Designing a minibinder against an Arthrobacter Hpt domain

A methionine lies among the leucines, threonines and charged side chains of a largely helical site on the target, an Hpt domain-containing protein from an unclassified Arthrobacter. Structures and outcomes here are computed, not measured, so every verdict on binding is a prediction from a modelled interface.

Target sequence: MRAVTVPERRRLPLVDRETLDRLQDHLDHPTAVRSFVLEFVQAWDERYLRLSTDIEQCNSVSALDAILSIKTTSTMVGAVRLAQLASGVEDLIRVDEFSAAAELLPRLNSCALETTEELLLGGEAASDEETPG

Starting binder, 80 residues: SEEEEREENIEFIAQILVGTEFEQYAREYGEDKEIEGSVSIEGDIVTVVIDVRDGDYVERFITEYFAEPFLKTLRRILNQ

Backbone model:
């Protein structure tokens, strides 16, 4: 484990395009990556609300499950900055620092909204299906 | 079989997770230090280990992930 001090200037990008490329390469289904991105975007409000509620209620087991769900799904779509923030929230939940965790929630939500914008505009921007006829 | 399909899906998830973690450390340390990523799977938990080597010194970073949240999405998308 590294020292507690982490260089703050090493800011991760909102979206790691190499992760999305790996998803595309492994899935062998071009539309599957778009589907994962859309699922992540559409599920965010519910995931955030669940996390926020569990933290407000100081429910350690549920809050941990909620933040780990966010961390895993964020990492899988290349949302590495969001995942880094999620790890910070996870650490606070694990030590029952719910007030501190709650203070990070607005940053988590802002990062997620910026992330979803970049995901939708960047590599998976919607375009009309090519339909003959 | 269903068990083989689940193992393949978790292996896929593990490959993505370790790759993404590796890239984060590679960007931070890559030219100056050797970076090695590995992953282990136990049930639904995927554990990613990144070792950052500077000569004789090795710093180890460990992160755990739950696979099930993504497995649900994967099954929905590929089996629909």
């Amino acid at each position: 484990m590294r020292a507690v001090t982490v260089p703050e200037r090493r800011r991760l990008p909102l979206v790691d395009r190499e992760t999305l490329d790996r998803l595309q390469d492994h899935l062998d289904h071009p539309t599957a990556v778009r589907s994962f991105v859309l699922e992540f975007v559409q599920a965010w409000d519910e995931r955030y609300l669940r996390l926020s509620t569990d933290i407000e209620q100081c429910n350690s087991v549920s809050a941990l499950d909620a933040i780990l769900s966010i961390k895993t799904t964020s990492t899988m779509v290349g949302a590495v900055r969001l995942a880094q923030l999620a790890s910070g929230v996870e650490d606070l939940i694990r030590v029952d620092e719910f007030s501190a965790a709650a203070e990070l929630l607005p940053r988590l939500n802002s990062c997620a909204l910026e992330t979803t914008e970049e995901l939708l505009l960047g590599g998976e921007a919607a375009s009309d299906e090519e339909t003959p006829g | 079989s269903e068990e083989e399909e689940r193992e393949e899906n978790i292996e896929f998830i593990a490959q993505i997770l370790v790759g993404t973690e590796f890239e984060q450390y590679a960007r931070e340390y890559g030219e100056d230090k050797e970076i090695e990523g590995s992953v282990s799977i136990e049930g639904d938990i995927v554990t990613v280990v990144i070792d950052v080597r500077d000569g004789d010194y090795v710093e180890r970073f460990i992160t755990e992930y739950f696979a099930e949240p993504f497995l649900k999405t994967l099954r929905r998308i590929l089996n629909q």

Mutations always refer to the binder. Each trial is made from, and compared with, the best design so far, called the template.

Problem 1. What does p.Ile16Tyr do in the binder's first helix?

Solution. Computed binding goes down. Ile16 rests against target Arg22, Leu23 and Met76. Tyrosine keeps these contacts, adds target Thr19 and hydrogen-bonds to the backbone of Thr19 and Met76, while binder Thr20 loses its bond to Thr19. A hydroxyl may be a poor trade in this greasy spot. The template stays.

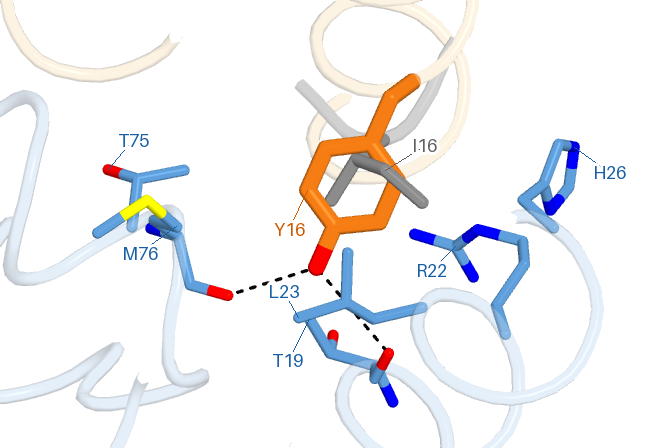
The p.Ile16Tyr site near target Thr19, Arg22, Leu23 and Met76, with the old side chain gray, the new one orange and target residues blue. Throughout, dashed lines are the polar contacts of just the one model drawn; only those that persist from model to model count as bonds in the text.

Problem 2. How does p.Glu59Ile, in the third strand, fare?

Solution. It ranks far worse and is dropped. Glu59 has no stable contact with the target, yet the variant cannot be placed reliably. The contacts do not explain this; an effect on the binder's own fold is possible.

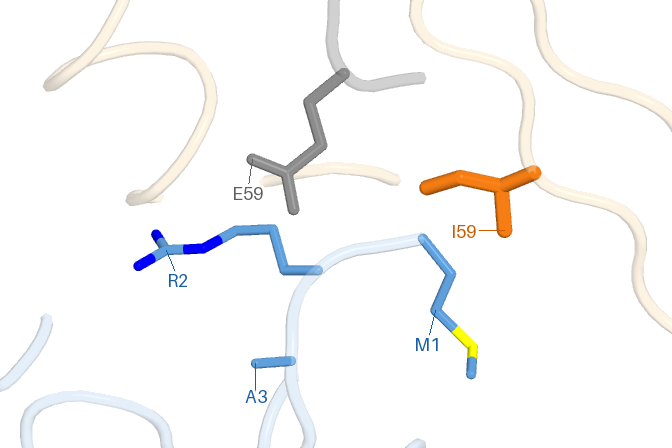
The p.Glu59Ile variant laid onto the template's pose, with target Met1, Arg2 and Ala3.

Problem 3. What follows from p.Ile16Phe/p.Thr20Val/p.Glu23Met/p.Phe66Asn?

Solution. The predicted effect is positive, and this becomes the template. Phe16 keeps isoleucine's partners and adds target Thr19. Val20 gives up hydrogen bonds to target Thr19 and Arg22 but still meets Thr75. Met23 lies against target Arg22 and removes a negative charge near target Glu18, which now forms a salt bridge with binder Arg27. In the third strand, Asn66 loses contact with target Leu68 but keeps the backbone bond to Thr72. Better nonpolar packing and less repulsion are plausible causes, though no single mutation can be credited.

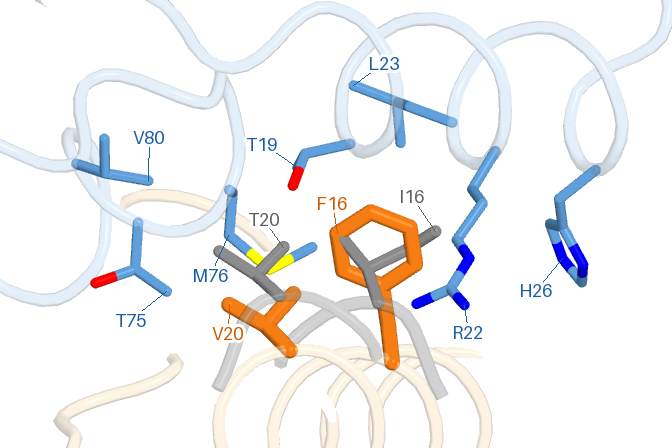
The p.Ile16Phe/p.Thr20Val sites with target Thr19, Arg22, Leu23, Thr75 and Met76.

Problem 4. How does p.Phe16Asp/p.Arg27Lys/p.Gly30Gln/p.Glu64Asn compare?

Solution. Computed binding falls sharply, so the template stands. Asp16 replaces the ring's packing with a salt bridge to target Arg22. Lys27 loses arginine's bridges to target Asp16 and Glu18, and Asn64 loses both a bridge to target Arg94 and a backbone bond to Lys71. Position 30, in a loop, stays clear of the target. With several anchors gone together, the blame cannot be divided.

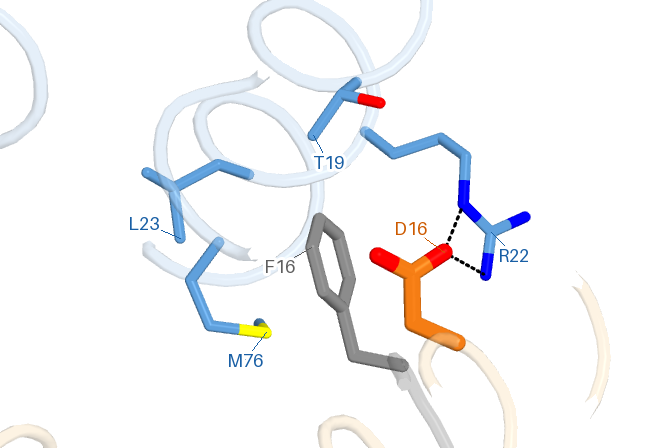
The p.Phe16Asp site with target Thr19, Arg22, Leu23 and Met76.

Problem 5. What is the effect of p.Phe16Leu/p.Arg27Lys?

Solution. The pair ranks worse and is set aside. Leu16 touches target His26 and Met76 but lets go of Thr19, Arg22 and Leu23. Lys27 preserves the bridges to target Asp16 and Glu18, although the backbone bond to Arg9 disappears. Leucine may fill the site less well than the ring, but lysine could share responsibility.

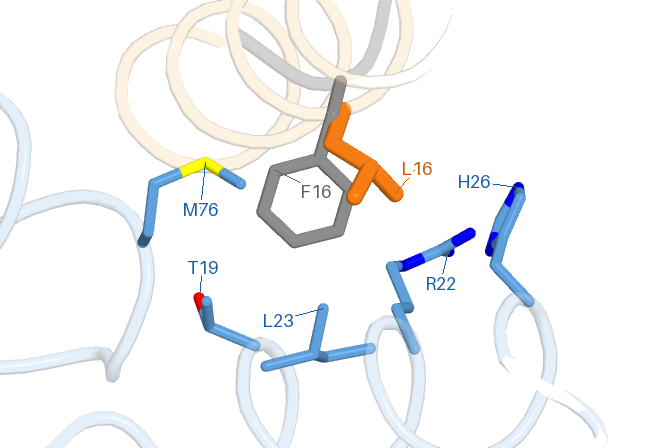
The p.Phe16Leu site with target Thr19, Arg22, Leu23, His26 and Met76.

Problem 6. What does p.Phe16Asp do alone?

Solution. The predicted effect is negative, and Phe16 stays. Aspartate pairs with target Arg22 and touches Met76, but loses Thr19 and Leu23. Binder Arg27 also loses its salt bridges. The new charge pair apparently cannot replace nonpolar packing. The drop is smaller than in trial 4, suggesting that the other mutations there added to the cost.

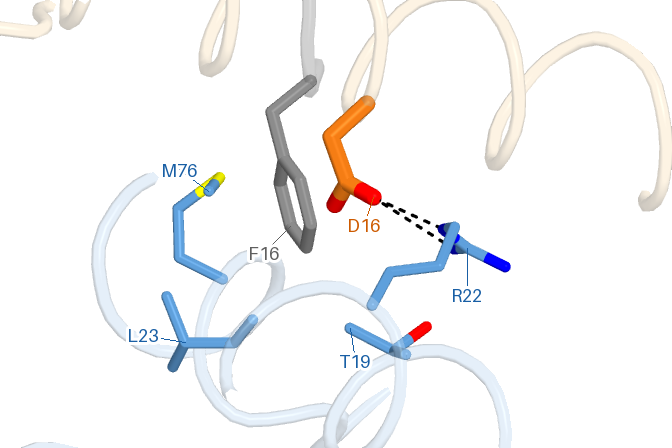
The p.Phe16Asp site among target Thr19, Arg22, Leu23 and Met76.

Problem 7. Where does p.Phe16Tyr/p.Glu28Pro rank?

Solution. It ranks far below the template and is discarded. Tyr16 again bonds to the backbone of target Thr19 and Met76, but loses Arg22. Glu28 only grazes target Arg9, and Pro28 has no lasting contact. Proline lacks the backbone hydrogen a helix needs, so it may disturb the first helix, compounding any cost of the hydroxyl.

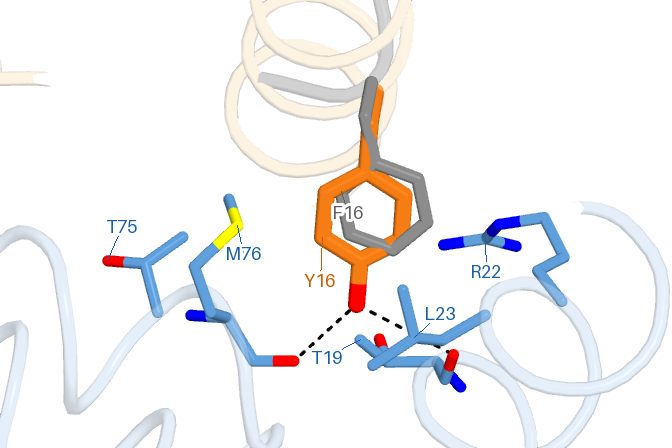
The p.Phe16Tyr site with target Thr19, Arg22, Leu23, Thr75 and Met76.

Problem 8. What happens with p.Tyr65Arg, in the third strand?

Solution. Computed binding goes down steeply, so Tyr65 is retained. Its ring lies across target Lys71, Thr72 and Thr75, whereas arginine merely brushes Thr75. Binder Thr73 also loses a hydrogen bond to target Glu39. This patch seems to suit a broad, flat side chain, and a positive charge near target Lys71 may be unwelcome.

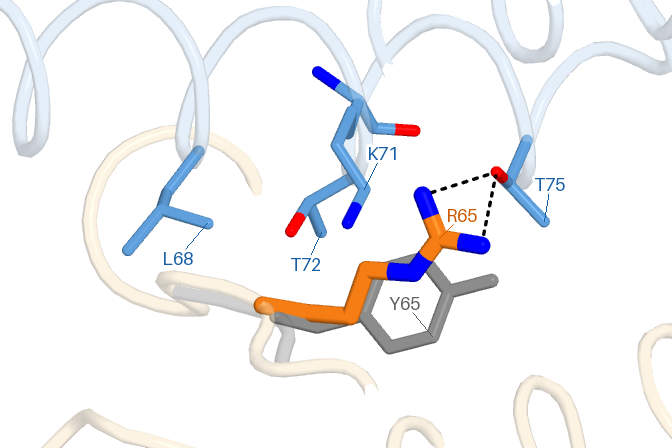
The p.Tyr65Arg site with target Leu68, Lys71, Thr72 and Thr75.

Problem 9. How does p.Phe16Trp/p.Tyr29Ser perform?

Solution. The predicted effect is negative, leaving the template unchanged. Trp16 contacts target Leu23 and Met76 and bonds to the Met76 backbone, but gives up Thr19 and Arg22. The larger ring may not sit as phenylalanine does. Neither residue at position 29 engages the target steadily, though serine could affect the binder's helix.

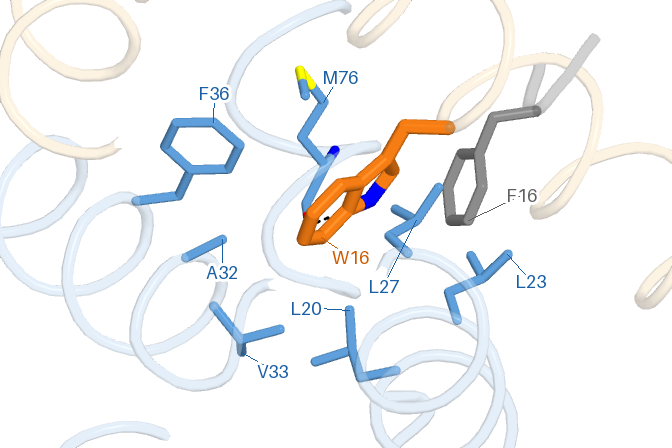
The p.Phe16Trp site with target residues including Leu23, Leu27, Phe36 and Met76.

Problem 10. What comes of p.Phe16Leu/p.Glu28Leu?

Solution. This variant ranks far worse and is not kept. Leu16 holds target Arg22, Leu23 and Met76 but loses Thr19, which binder Val20 picks up. Leu28 gives up a marginal contact with target Arg9. Such modest changes do not account for so large a drop.

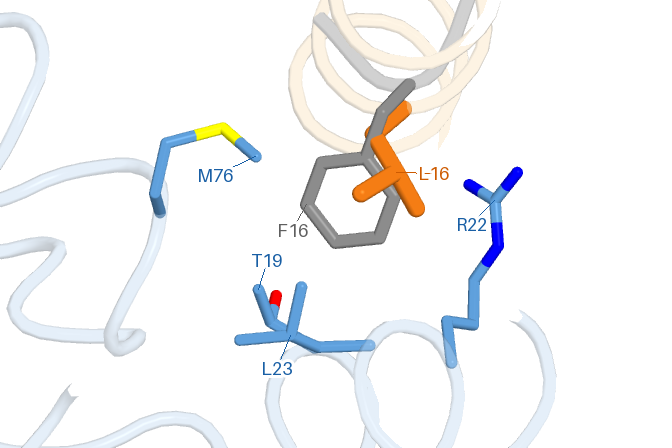
The p.Phe16Leu site among target Thr19, Arg22, Leu23 and Met76.

Problem 11. What does p.Phe16Arg/p.Leu17Ile/p.Tyr65Asp/p.Leu74Lys do?

Solution. The predicted effect is strongly negative, and the template remains. No reliable binding arrangement emerges. In the template, Phe16 and Leu17 meet target Met76, Tyr65 covers target Lys71, Thr72 and Thr75, and Leu74 in the second helix touches target Phe36. Introducing charges at three of these packing positions probably disrupts the interface, though individual effects are unknown.

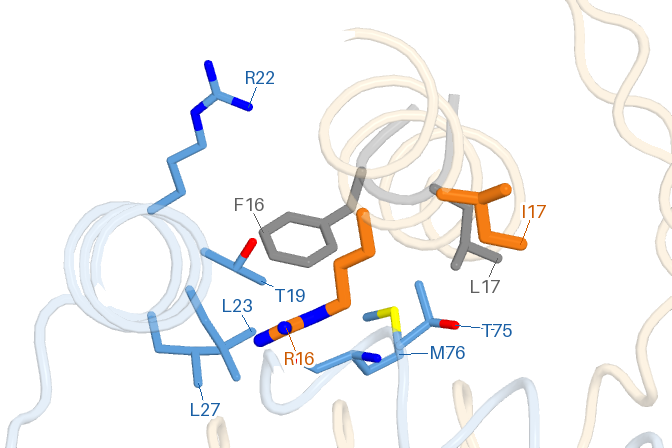
The p.Phe16Arg/p.Leu17Ile sites laid onto the template's pose, with target Arg22, Leu23, Thr75 and Met76.

Problem 12. How does p.Ala67Phe/p.Ile77Leu, in the second helix, compare?

Solution. Computed binding is about level, and the template stays. Position 67 makes no sustained contact either way. Leu77 keeps target Ala32 and trades Ser35 and Phe36 for His29. Binder Phe70 and Leu74 gain target Leu23 and Leu27, respectively, while binder Phe16 and Leu17 lose target Met76. Gains and losses may cancel.

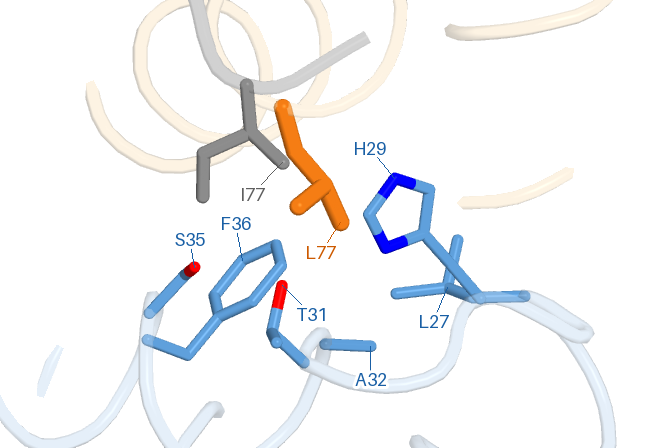
The p.Ile77Leu site with target His29, Ala32, Ser35 and Phe36.

Problem 13. What is the effect of p.Lys33Phe/p.Thr63Ser?

Solution. Computed binding goes up, and both mutations enter the template. Position 33, in a loop, has no steady partner on the target before or after. In the third strand, Ser63 skims target Lys71 just as threonine does. The contacts offer no explanation, and either mutation could be responsible.

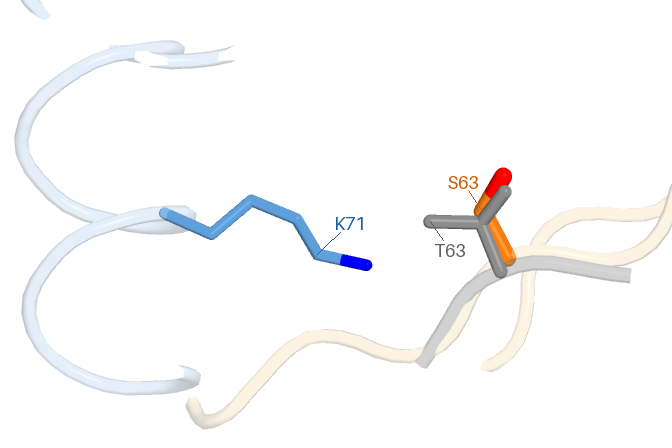
The p.Thr63Ser site with target Lys71.

Problem 14. What does p.Phe70Ala do in the second helix?

Solution. It ranks better and becomes the template. Phe70 touches target Leu23, Phe36 and Met76, while alanine keeps only Met76. Binder Met23 gains target Thr19, and binder Ile13 loses target Met76. Since this mutation stands alone, the gain belongs to it. The ring may have crowded the interface, with a methyl group letting the helices settle more comfortably.

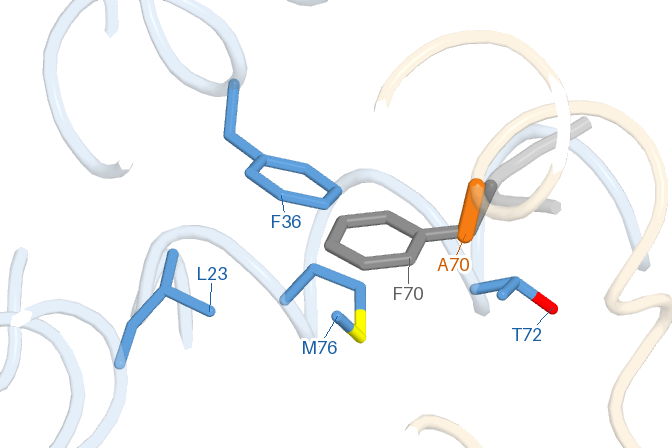
The p.Phe70Ala site with target Leu23, Phe36, Thr72 and Met76.

Problem 15. How does p.Glu28Trp/p.Glu64Asp/p.Ala67Phe/p.Thr73Ser fare?

Solution. The predicted effect is neutral, so none is adopted. Trp28 lies against target Arg9 and bonds to the Pro7 backbone. Asp64 reproduces glutamate's backbone bond to target Lys71, bridge to Arg94 and unfavorable closeness to Glu90. Phe67 loses alanine's faint touch on target Thr72. Ser73 keeps target Phe36 and exchanges Ser35 for a hydrogen bond to Glu39. The added contacts bring no net benefit.

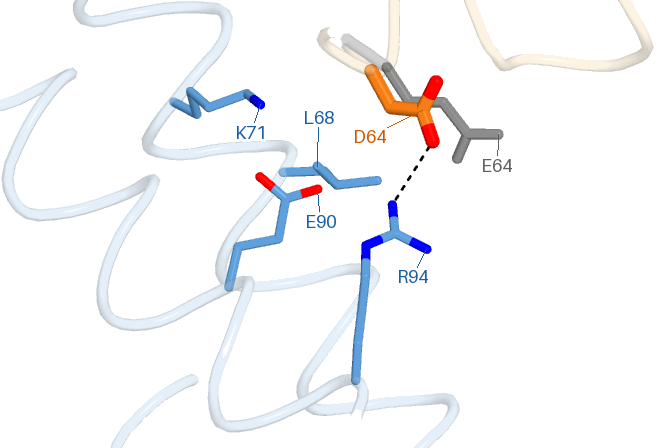
The p.Glu64Asp site with target Leu68, Lys71, Glu90 and Arg94.

Problem 16. What follows from p.Glu64Trp/p.Asn66Ser?

Solution. It ranks about the same, and the template holds. Trp64 replaces the bridge to target Arg94 with packing against Leu68 and Arg94, and ends the repulsion from Glu90. Ser66 keeps the contact with target Leu68 that asparagine makes in this template, but loses its hydrogen bond to target Asp65. Backbone bonds to target Lys71 and Thr72 survive, which may explain the tolerance.

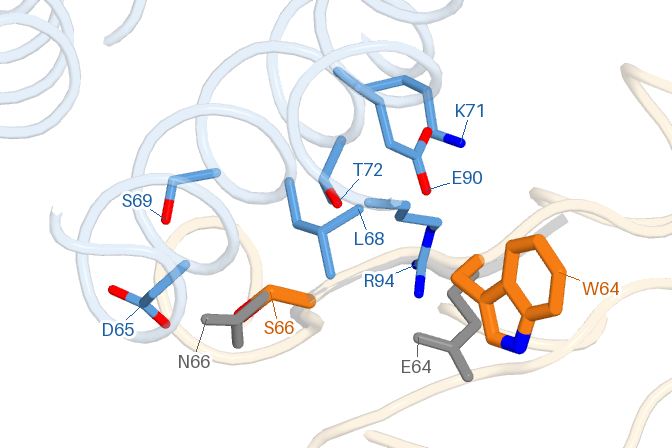
The p.Glu64Trp/p.Asn66Ser sites with target Asp65, Leu68, Lys71, Thr72, Glu90 and Arg94.

Problem 17. What happens with p.Gly19Asn/p.Glu28Ile, in the first helix?

Solution. Computed binding hardly moves, and neither is carried forward. Position 19 swaps a glancing contact with target Arg22 for one with His26. Ile28 grazes target Pro7 as well as Arg9. Both appear to sit at the rim. Since isoleucine and tryptophan are tolerated at 28, losing glutamate alone seems unlikely to explain trials 7 and 10.

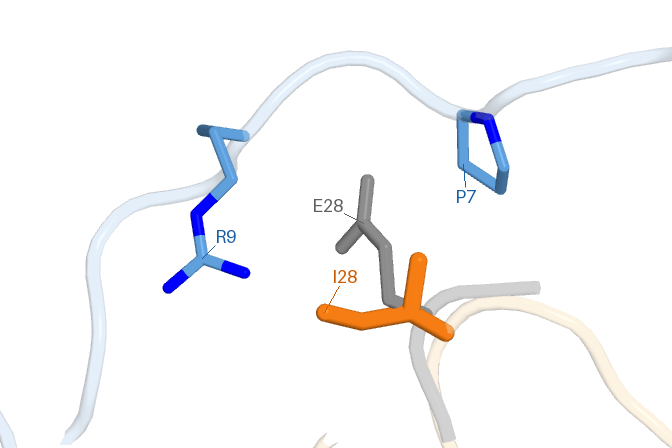
The p.Glu28Ile site with target Pro7 and Arg9.

Problem 18. Where does p.Phe16Trp/p.Thr73Lys rank?

Solution. It ranks far worse and is dropped. Trp16 again keeps target Leu23 and Met76 while losing Thr19 and Arg22. Lys73 retains target Phe36 and trades Ser35 for Glu39, but brings its positive charge near target Arg47. Poor ring fit and repulsion may both contribute.

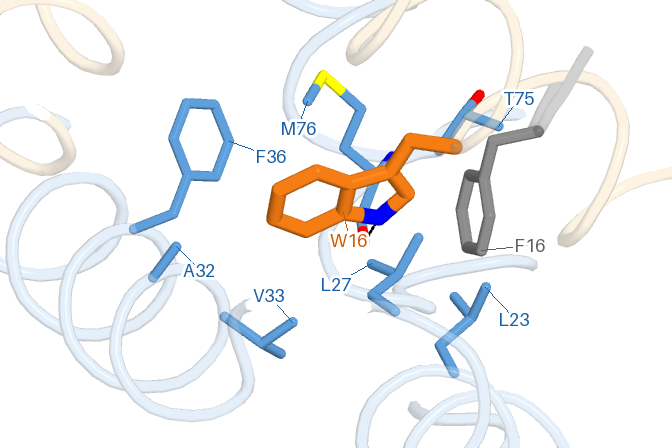
The p.Phe16Trp site with target Leu23, Leu27, Phe36, Thr75 and Met76.

The best design is the template from trial 14, carrying p.Ile16Phe/p.Thr20Val/p.Glu23Met/p.Lys33Phe/p.Thr63Ser/p.Phe66Asn/p.Phe70Ala. It ranks far better than the start, and its interface is predicted with confidence.

Final sequence: SEEEEREENIEFIAQFLVGVEFMQYAREYGEDFEIEGSVSIEGDIVTVVIDVRDGDYVERFISEYNAEPALKTLRRILNQ

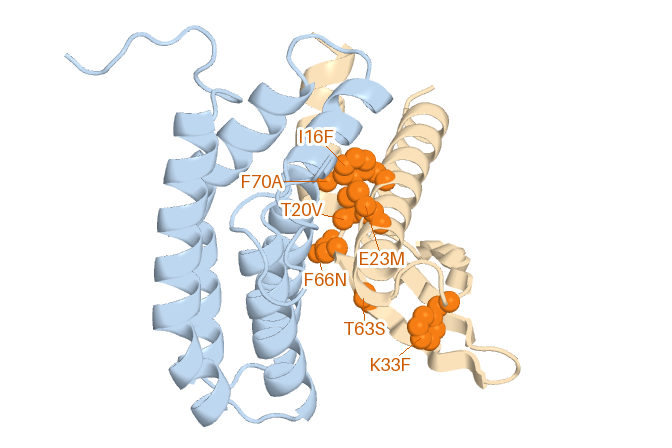
The final complex, with the target pale blue, the binder pale orange and side chains that differ from the start as orange spheres.

The predictions favor a nonpolar first-helix face over target Leu23, Thr75 and Met76, formed by binder Phe12, Phe16, Leu17 and Val20. Phenylalanine is the preferred residue at 16: every variant replacing it ranks worse, although only aspartate is tested alone against it. Nearby, the favored design has an uncharged Met23 beside target Glu18, and Arg27 bridging target Asp16 and Glu18.

In the third strand, the predictions favor the ring of binder Tyr65, flanked by backbone bonds from positions 64 and 66 to target Lys71 and Thr72. Those flanking side chains have more freedom. In the second helix, they favor a small alanine at 70 beside target Met76, a short uncharged residue at 73, and aliphatic residues at 74 and 77 toward target Leu27, Ala32 and Phe36.

The modelled outcomes argue against charges at packing positions, a positive charge near target Arg47, proline in the first helix and isoleucine in place of binder Glu59, though several of these warnings rest on combined mutations. Added bulk or an extra hydrogen bond does not by itself improve predicted binding.